The target was a bacterial polyketide synthase dehydratase domain-containing protein.

Target sequence: MLFHGPRFHAIHSIEGASAEGIRATLTGARELGWPGEAQRTDPAIVDGALQLALLWTRERLGQASLLMAIAAFDWQASGPVEGPVRAVVQGREADSAHAVCDVWLEDARGAIVGALRGVETIVRPAEVRAPHLVETGPAS

Starting nanobody, numbered sequentially along the chain: EVQLVESGGGLVQAGGSLRLFCAASGFTSNTGASAWLRQAPGKRREWVALIFLLGMTDYADSVKDRFTISRDNAKNTVSLQMNSLKPEDTAIYFCARYLSFRDWLWGQGTQVTVSS

Predicted complex (target, then binder):
Amino acid sequence: MLFHGPRFHAIHSIEGASAEGIRATLTGARELGWPGEAQRTDPAIVDGALQLALLWTRERLGQASLLMAIAAFDWQASGPVEGPVRAVVQGREADSAHAVCDVWLEDARGAIVGALRGVETIVRPAEVRAPHLVETGPAS
Amino acid sequence: EVQLVESGGGLVQAGGSLRLFCAASGFTSNTGASAWLRQAPGKRREWVALIFLLGMTDYADSVKDRFTISRDNAKNTVSLQMNSLKPEDTAIYFCARYLSFRDWLWGQGTQVTVSS
Repeated sequence: MLFHGPRFHAIHSIEGASAEGIRATLTGARELGWPGEAQRTDPAIVDGALQLALLWTRERLGQASLLMAIAAFDWQASGPVEGPVRAVVQGREADSAHAVCDVWLEDARGAIVGALRGVETIVRPAEVRAPHLVETGPAS
Repeated sequence: EVQLVESGGGLVQAGGSLRLFCAASGFTSNTGASAWLRQAPGKRREWVALIFLLGMTDYADSVKDRFTISRDNAKNTVSLQMNSLKPEDTAIYFCARYLSFRDWLWGQGTQVTVSS
């Protein structure tokens, strides 16, 4: 389901995928014809990067996963990006229900255009318990 | 300093409704999942509702179809609409915001009391 609909057209191709990560090519918002010329980022590239992170986690954990958090988002360009963007999902850790990765983004010339760091995802179980809430709340 | 503050609790008749709010301060953005939990007298704390970073939601079976979690990114708030309230829903309700690596920030809680 993650790869259906207009939003997922930002992923042009996937050149490799493994337990360690994904390498892929993304297409930017201007080439896709997205509105929003006054954007400070490229929303198609950001959306594609997040979808690659979810894809890696799904393959790594064997189940669909949901985005919990992003520790940092760095954008080096001054807006949407022209030409293809090379994306590298780099797995940092994973267990049976939780995974962390980074997504690194380069333009066609190899210049860094941005990164999503510390992208955290979880497998959605039927009985999701928020980890650590029992141990850290004010009633404890 | 980051803080979560709950409001909207109170006394309500069975069958009634309440809306809880959770305001966050000190965060620069809404970049993590949010949850509501509750603790009834003499019971363990249990999760009630969860809203993931991209807006998907999940609920405990006991509140499904009666409670709705929602988020207002412009106001940096998370709310819980509670309908068809039952005496069993009486509890202290806490909001929580996911920080990282399974760590959560908690509010101080707001009391909801449902009389029969």

All structures and binding effects here were predicted, not measured, and may be mistaken.

The first mutant combined L53M, D58S and Y98H and was a poorer predicted binder than the starting nanobody. Binder L53 had lain against target residues L67 to I70, D58 had formed a salt bridge with target R124, and Y98 had hydrogen-bonded to target E120. The mutant could not be placed reliably, and the loss could not be assigned to any one substitution.

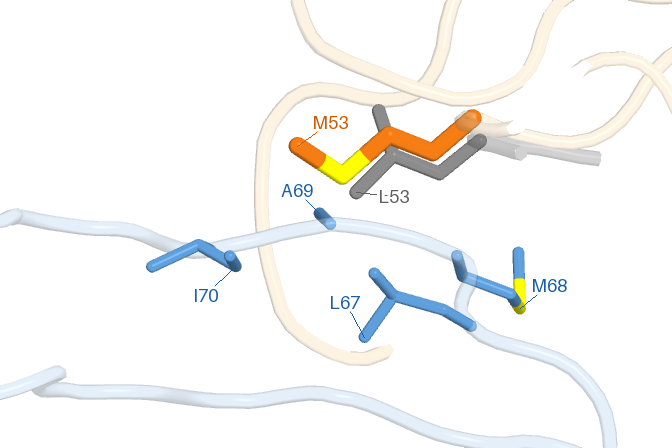
L53M beside target L67, M68, A69 and I70, with the old side chain gray, the new one orange and target residues blue. Here and below, any dashes link polar atoms that lie close in one sampled model; only those that persist from model to model count as bonds in the text.

T57Y, S100A and R102T together ranked lower than the incumbent, still the starting design. Binder T57 and S100 had only grazed the target, whereas R102 had paired with target D95 and rested against H98 and H132. Losing that charge may have mattered, but the modelled complex was too uncertain to say.

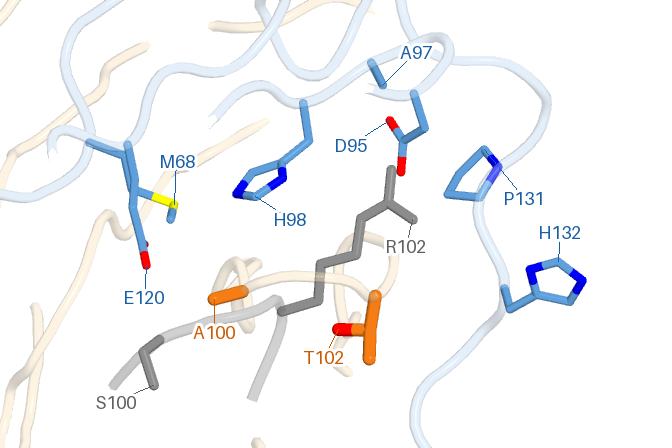
R102T and S100A with target D95, H98, E120 and H132.

The single substitution L54W came out behind in the prediction. Binder L54, in CDR2, had touched target L67. The bulkier tryptophan may have fitted poorly in this background, though no dependable binding mode emerged to show it.

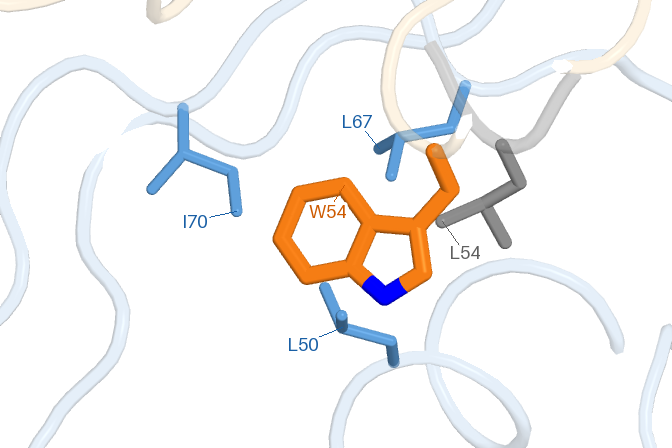
Binder L54W near target L50, L67 and I70.

S34M made the nanobody a far better predicted binder and became the incumbent. Neither side chain at this CDR1 position kept contact with the target. Elsewhere, binder N30 reached target A71, F52 reached V128 and D58 reached P125, while R102 left H132 and W104 left M68. The benefit was presumably indirect, perhaps from methionine filling space within the nanobody and supporting its loops.

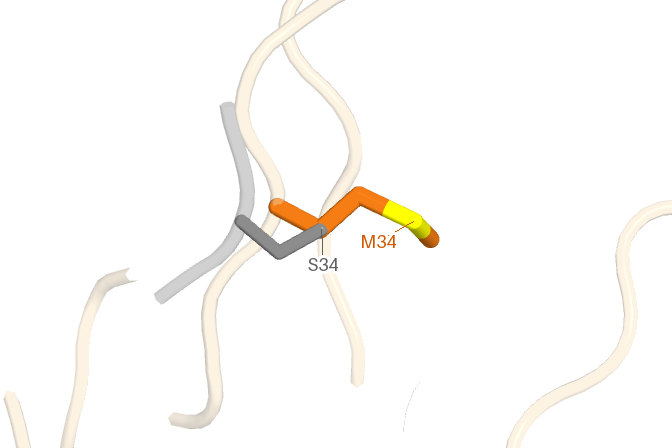
S34M, with no target residue close enough to draw.

With D103P, the nanobody was much less likely to bind, by the model. Binder D103, in CDR3, had made no lasting target contact, so no lost interaction explained the result, and the mutant's placement was uncertain. Proline restricts the backbone and may have disturbed the loop as it was then arranged.

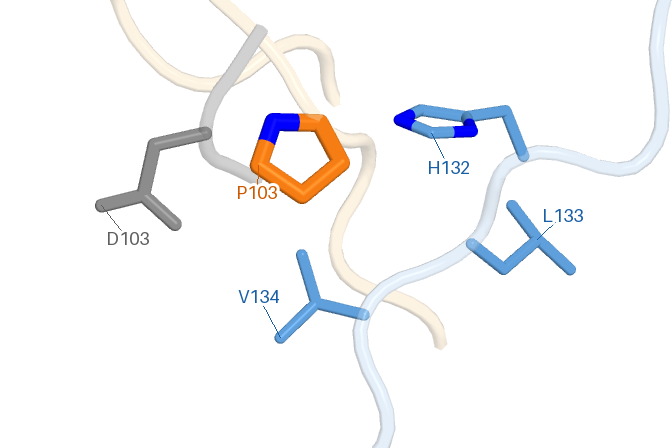
D103P near target H132, L133 and V134.

Y59T left the ranking about where it was, and the incumbent stayed. The binder's tyrosine had only brushed target R129, and threonine made no stable contact, suggesting that the ring contributed little.

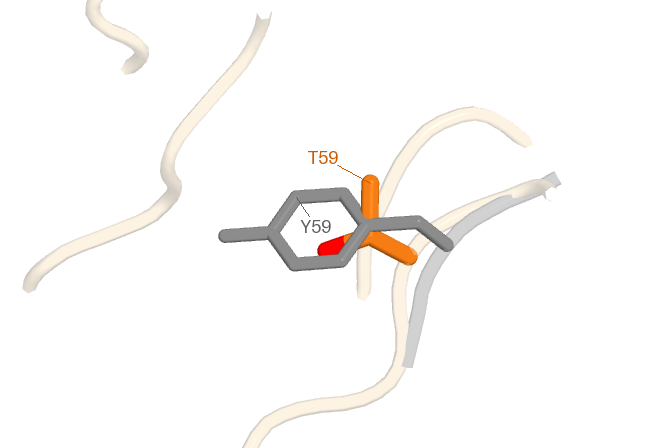
Y59T, with no target residue within drawing range.

S100H also came out level in the prediction and was not kept. Serine and histidine both skimmed target E120, so the larger side chain found nothing new to hold.

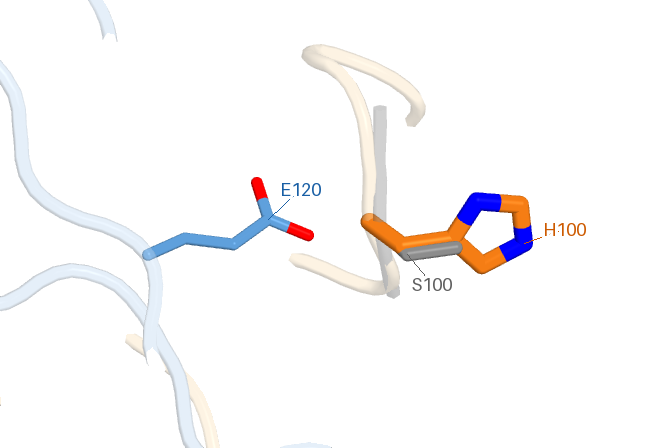
S100H beside target E120.

The mutant carrying G32D, L54F and Y59H was far inferior by the score. Binder G32 had sat loosely by target M68 and A69, L54 against F3 and L67, and Y59 at the edge of R129. Putting a charge beside nonpolar M68 and A69 was one plausible cost, but there was no trustworthy complex to separate it from the other changes.

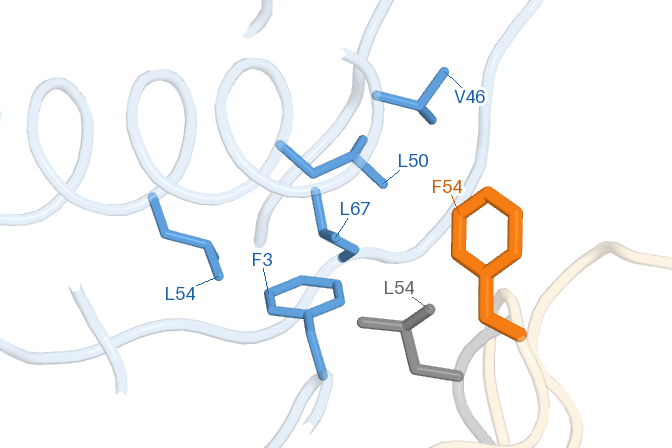
Binder L54F among target F3, V46, L50, L54 and L67.

Y98I, F101N and R102K, all in CDR3, ranked much lower. Binder Y98 had covered target M68 and A69 and hydrogen-bonded to E120, F101 had bonded to E120 through its backbone, and R102 had paired with D95. The mutant had no well-defined position on the target. Since lysine kept the positive charge, removing the aromatic rings seemed the likelier cause.

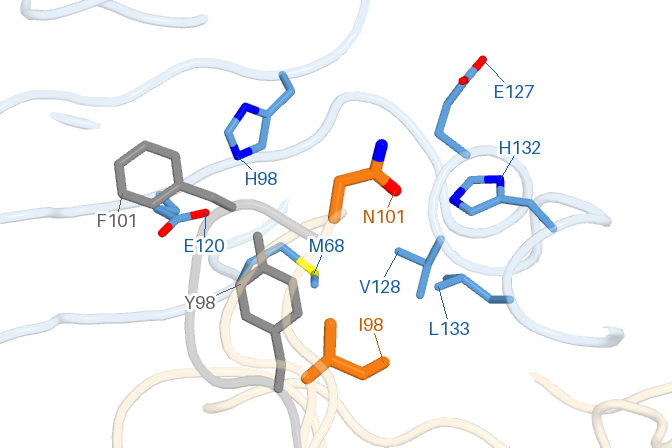
Y98I and F101N laid onto the earlier design's pose, with target M68, H98, E120 and V128.

Pairing F52L with L53E gave a much poorer predicted binder. Binder F52 had spanned target L66, M68, I122, P125 and V128, while L53 had lain along L67 to I70 and formed a backbone hydrogen bond with L67. The model found no convincing arrangement for the mutant. A smaller side chain and a carboxylate were probably ill suited to this hydrophobic surface.

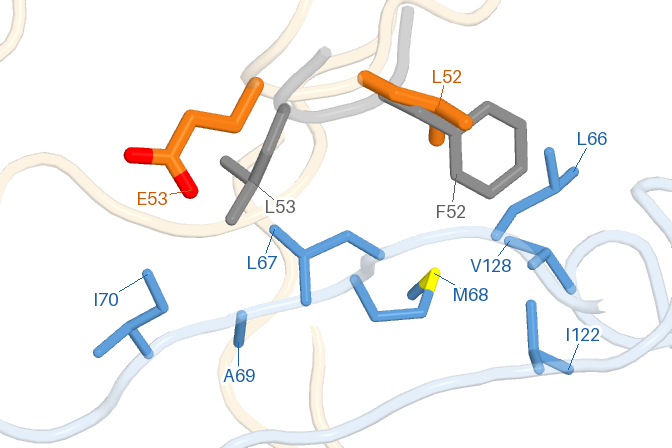
F52L and L53E laid onto the earlier design's pose, with target L66 to I70, I122 and V128.

T31L, G32F and M56Q came out ahead in the prediction and were carried forward. Binder L31 kept the backbone hydrogen bond to target I70 and added nonpolar contact with it, F32 settled against A69, and Q56 retained L66 but gave up P125. The nanobody shifted, bringing F101 to target H98, R102 into a salt bridge with E127 and W104 back to M68, while N30 left A71 and both W47 and binder L50 left V128. Fuller hydrophobic coverage by CDR1 was a reasonable explanation, although no substitution was tested alone.

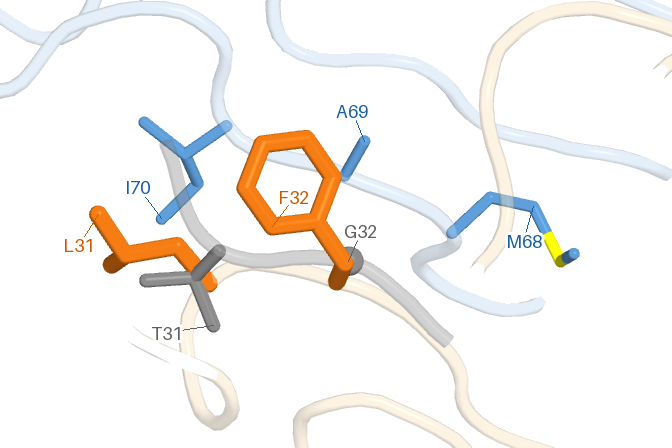
T31L and G32F beside target M68, A69 and I70.

N30S with D103P fell far behind the new incumbent in the prediction. Binder position 30 had no persistent contact before or after. Position 103 moved from target H132 to V134 and T136, and as the nanobody shifted, Y98 exchanged A69 and E120 for target H98 and V128. Proline again appeared to sit badly in a loop that still carried W104.

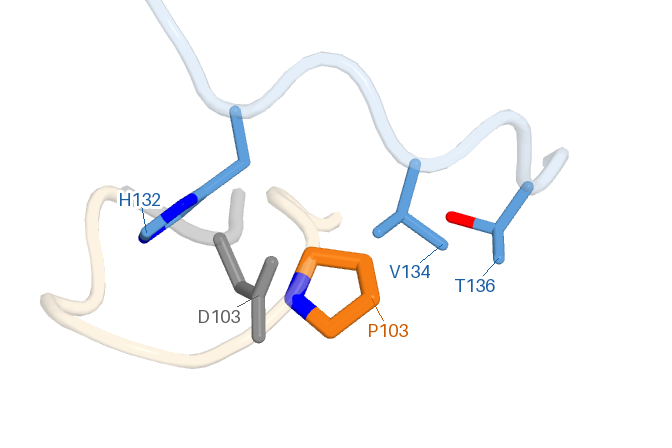
D103P with target H132, V134 and T136, the old binder laid onto the new pose.

The L53P and W104D mutant ranked far lower. Binder P53 still touched target L67 and M68 but lost A69, I70 and the backbone hydrogen bond to L67, consistent with proline lacking an amide hydrogen. W104 had contacted target M68 and V128 and hydrogen-bonded to the backbones of V128 and V134, whereas aspartate merely grazed H132 and L133. The nanobody moved, gaining framework contacts but losing the bond from Y98 to target E120. Either substitution could have been costly.

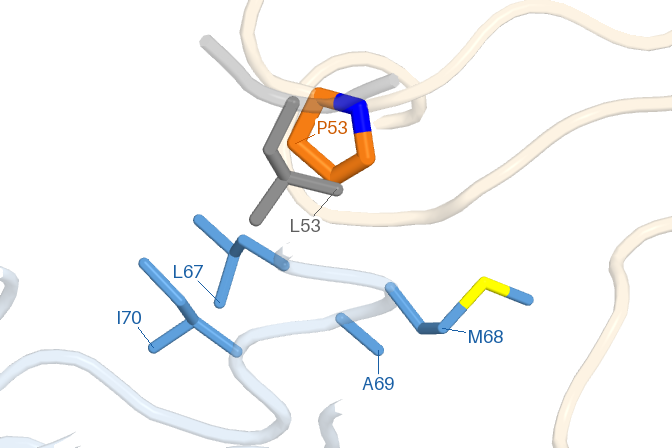
L53P beside target L67, M68, A69 and I70.

L53I, Y98D and L105F together made binding much less likely, by the model. Binder I53 kept target L67 and I70 but lost M68, A69 and the backbone hydrogen bond. D98 put a negative charge near target E120, where tyrosine had made a hydrogen bond, and F105 lost leucine's contact with V134. Charge repulsion and a poorer fit along the target strand probably both contributed.

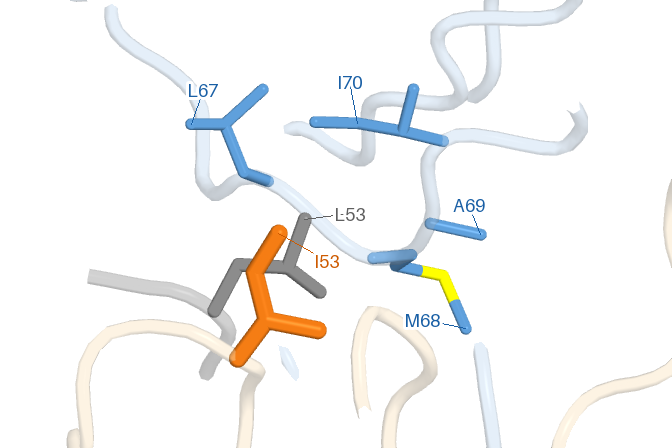
L53I beside target L67, M68, A69 and I70.

Combining D103P and W104D yielded a better predicted binder, which became the incumbent. Binder P103 rested on target L133, and D104 had no regular target contact. In the shifted complex, framework L37 met target V134 and R44 formed a salt bridge with E135, while Y98 released A69 and E120. Each substitution had appeared in much poorer mutants, and here the two may have reshaped CDR3 jointly, letting the framework engage the target's C-terminal segment. Notably, the L53 contacts were intact this time.

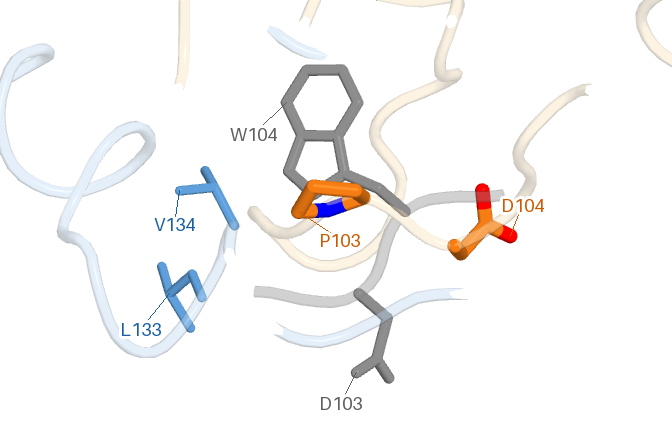
W104D and D103P with target L133 and V134, the old binder laid onto the new pose.

L53F with S100A was inferior by the score. Binder F53 kept the backbone bond to target L67 and reached target L50, but lost M68 and A69. A100 preserved serine's backbone hydrogen bond to target E120. The contacts therefore pointed to position 53, where the ring seemed to follow the strand less closely than leucine.

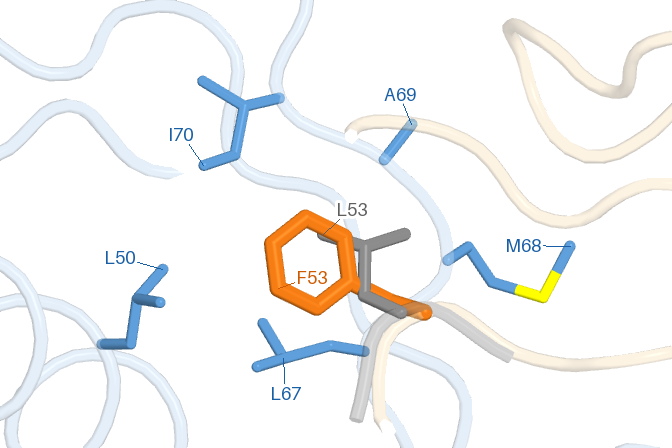
L53F among target L50, L67, M68, A69 and I70.

L54W, tried on this incumbent, ranked about the same and was not retained. The binder's tryptophan kept target L67 and added target L50, Q51 and L54, while framework R45 lost its hydrogen bond to the backbone of target P138. More contact brought no predicted gain, and the earlier penalty for this substitution apparently depended on the background.

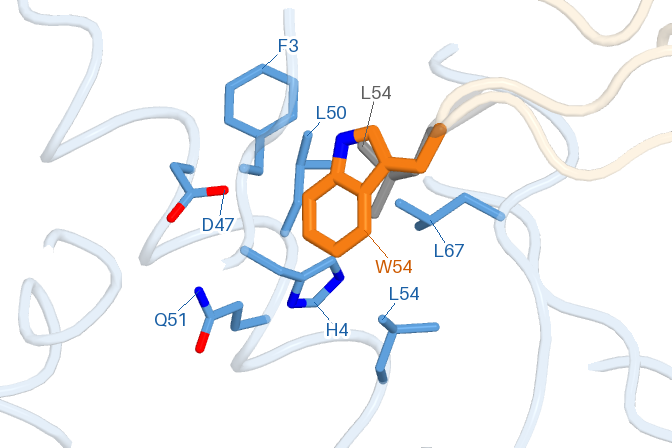
Binder L54W among target F3, L50, Q51, L54 and L67.

The best design carried T31L, G32F, S34M, M56Q, D103P and W104D. It was a far better predicted binder than the start, with a confidently modelled interface.

Final sequence: EVQLVESGGGLVQAGGSLRLFCAASGFTSNLFAMAWLRQAPGKRREWVALIFLLGQTDYADSVKDRFTISRDNAKNTVSLQMNSLKPEDTAIYFCARYLSFRPDLWGQGTQVTVSS

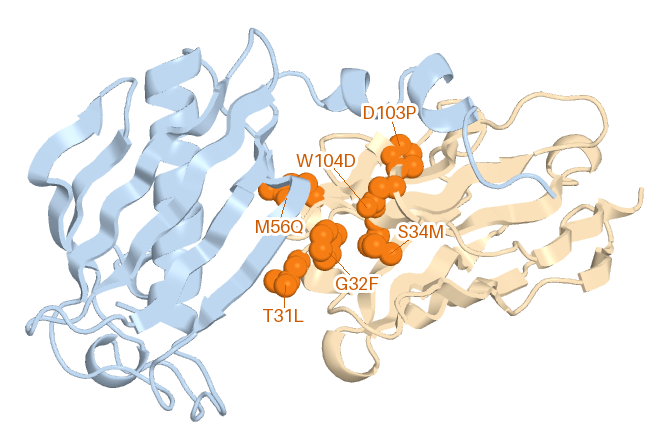
The final complex, with the target pale blue, the binder pale orange and side chains that differ from the start as orange spheres.

Overall, the predictions favored a binder that followed the target strand from L66 to I70, with backbone hydrogen bonds from binder positions 31, 33 and 53 and hydrophobic side chains at 31, 32, 52 and 53. Every mutant that replaced L53 ranked lower, though each carried other substitutions. Aromatic Y98 and F101 covered target M68 and the surface around E120, I122 and V128, and M34 appeared to help indirectly.

The target's C-terminal segment was met by binder P103 at L133, by L37 and W47 at V134 and by W106 at G137 and P138, with salt bridges from R44 to target E135 and from D58 to target R129. The predictions argued against acidic residues at binder positions 32, 53 and 98, proline at 53, and P103 without D104. Extra bulk at 54 or 100 offered no predicted advantage.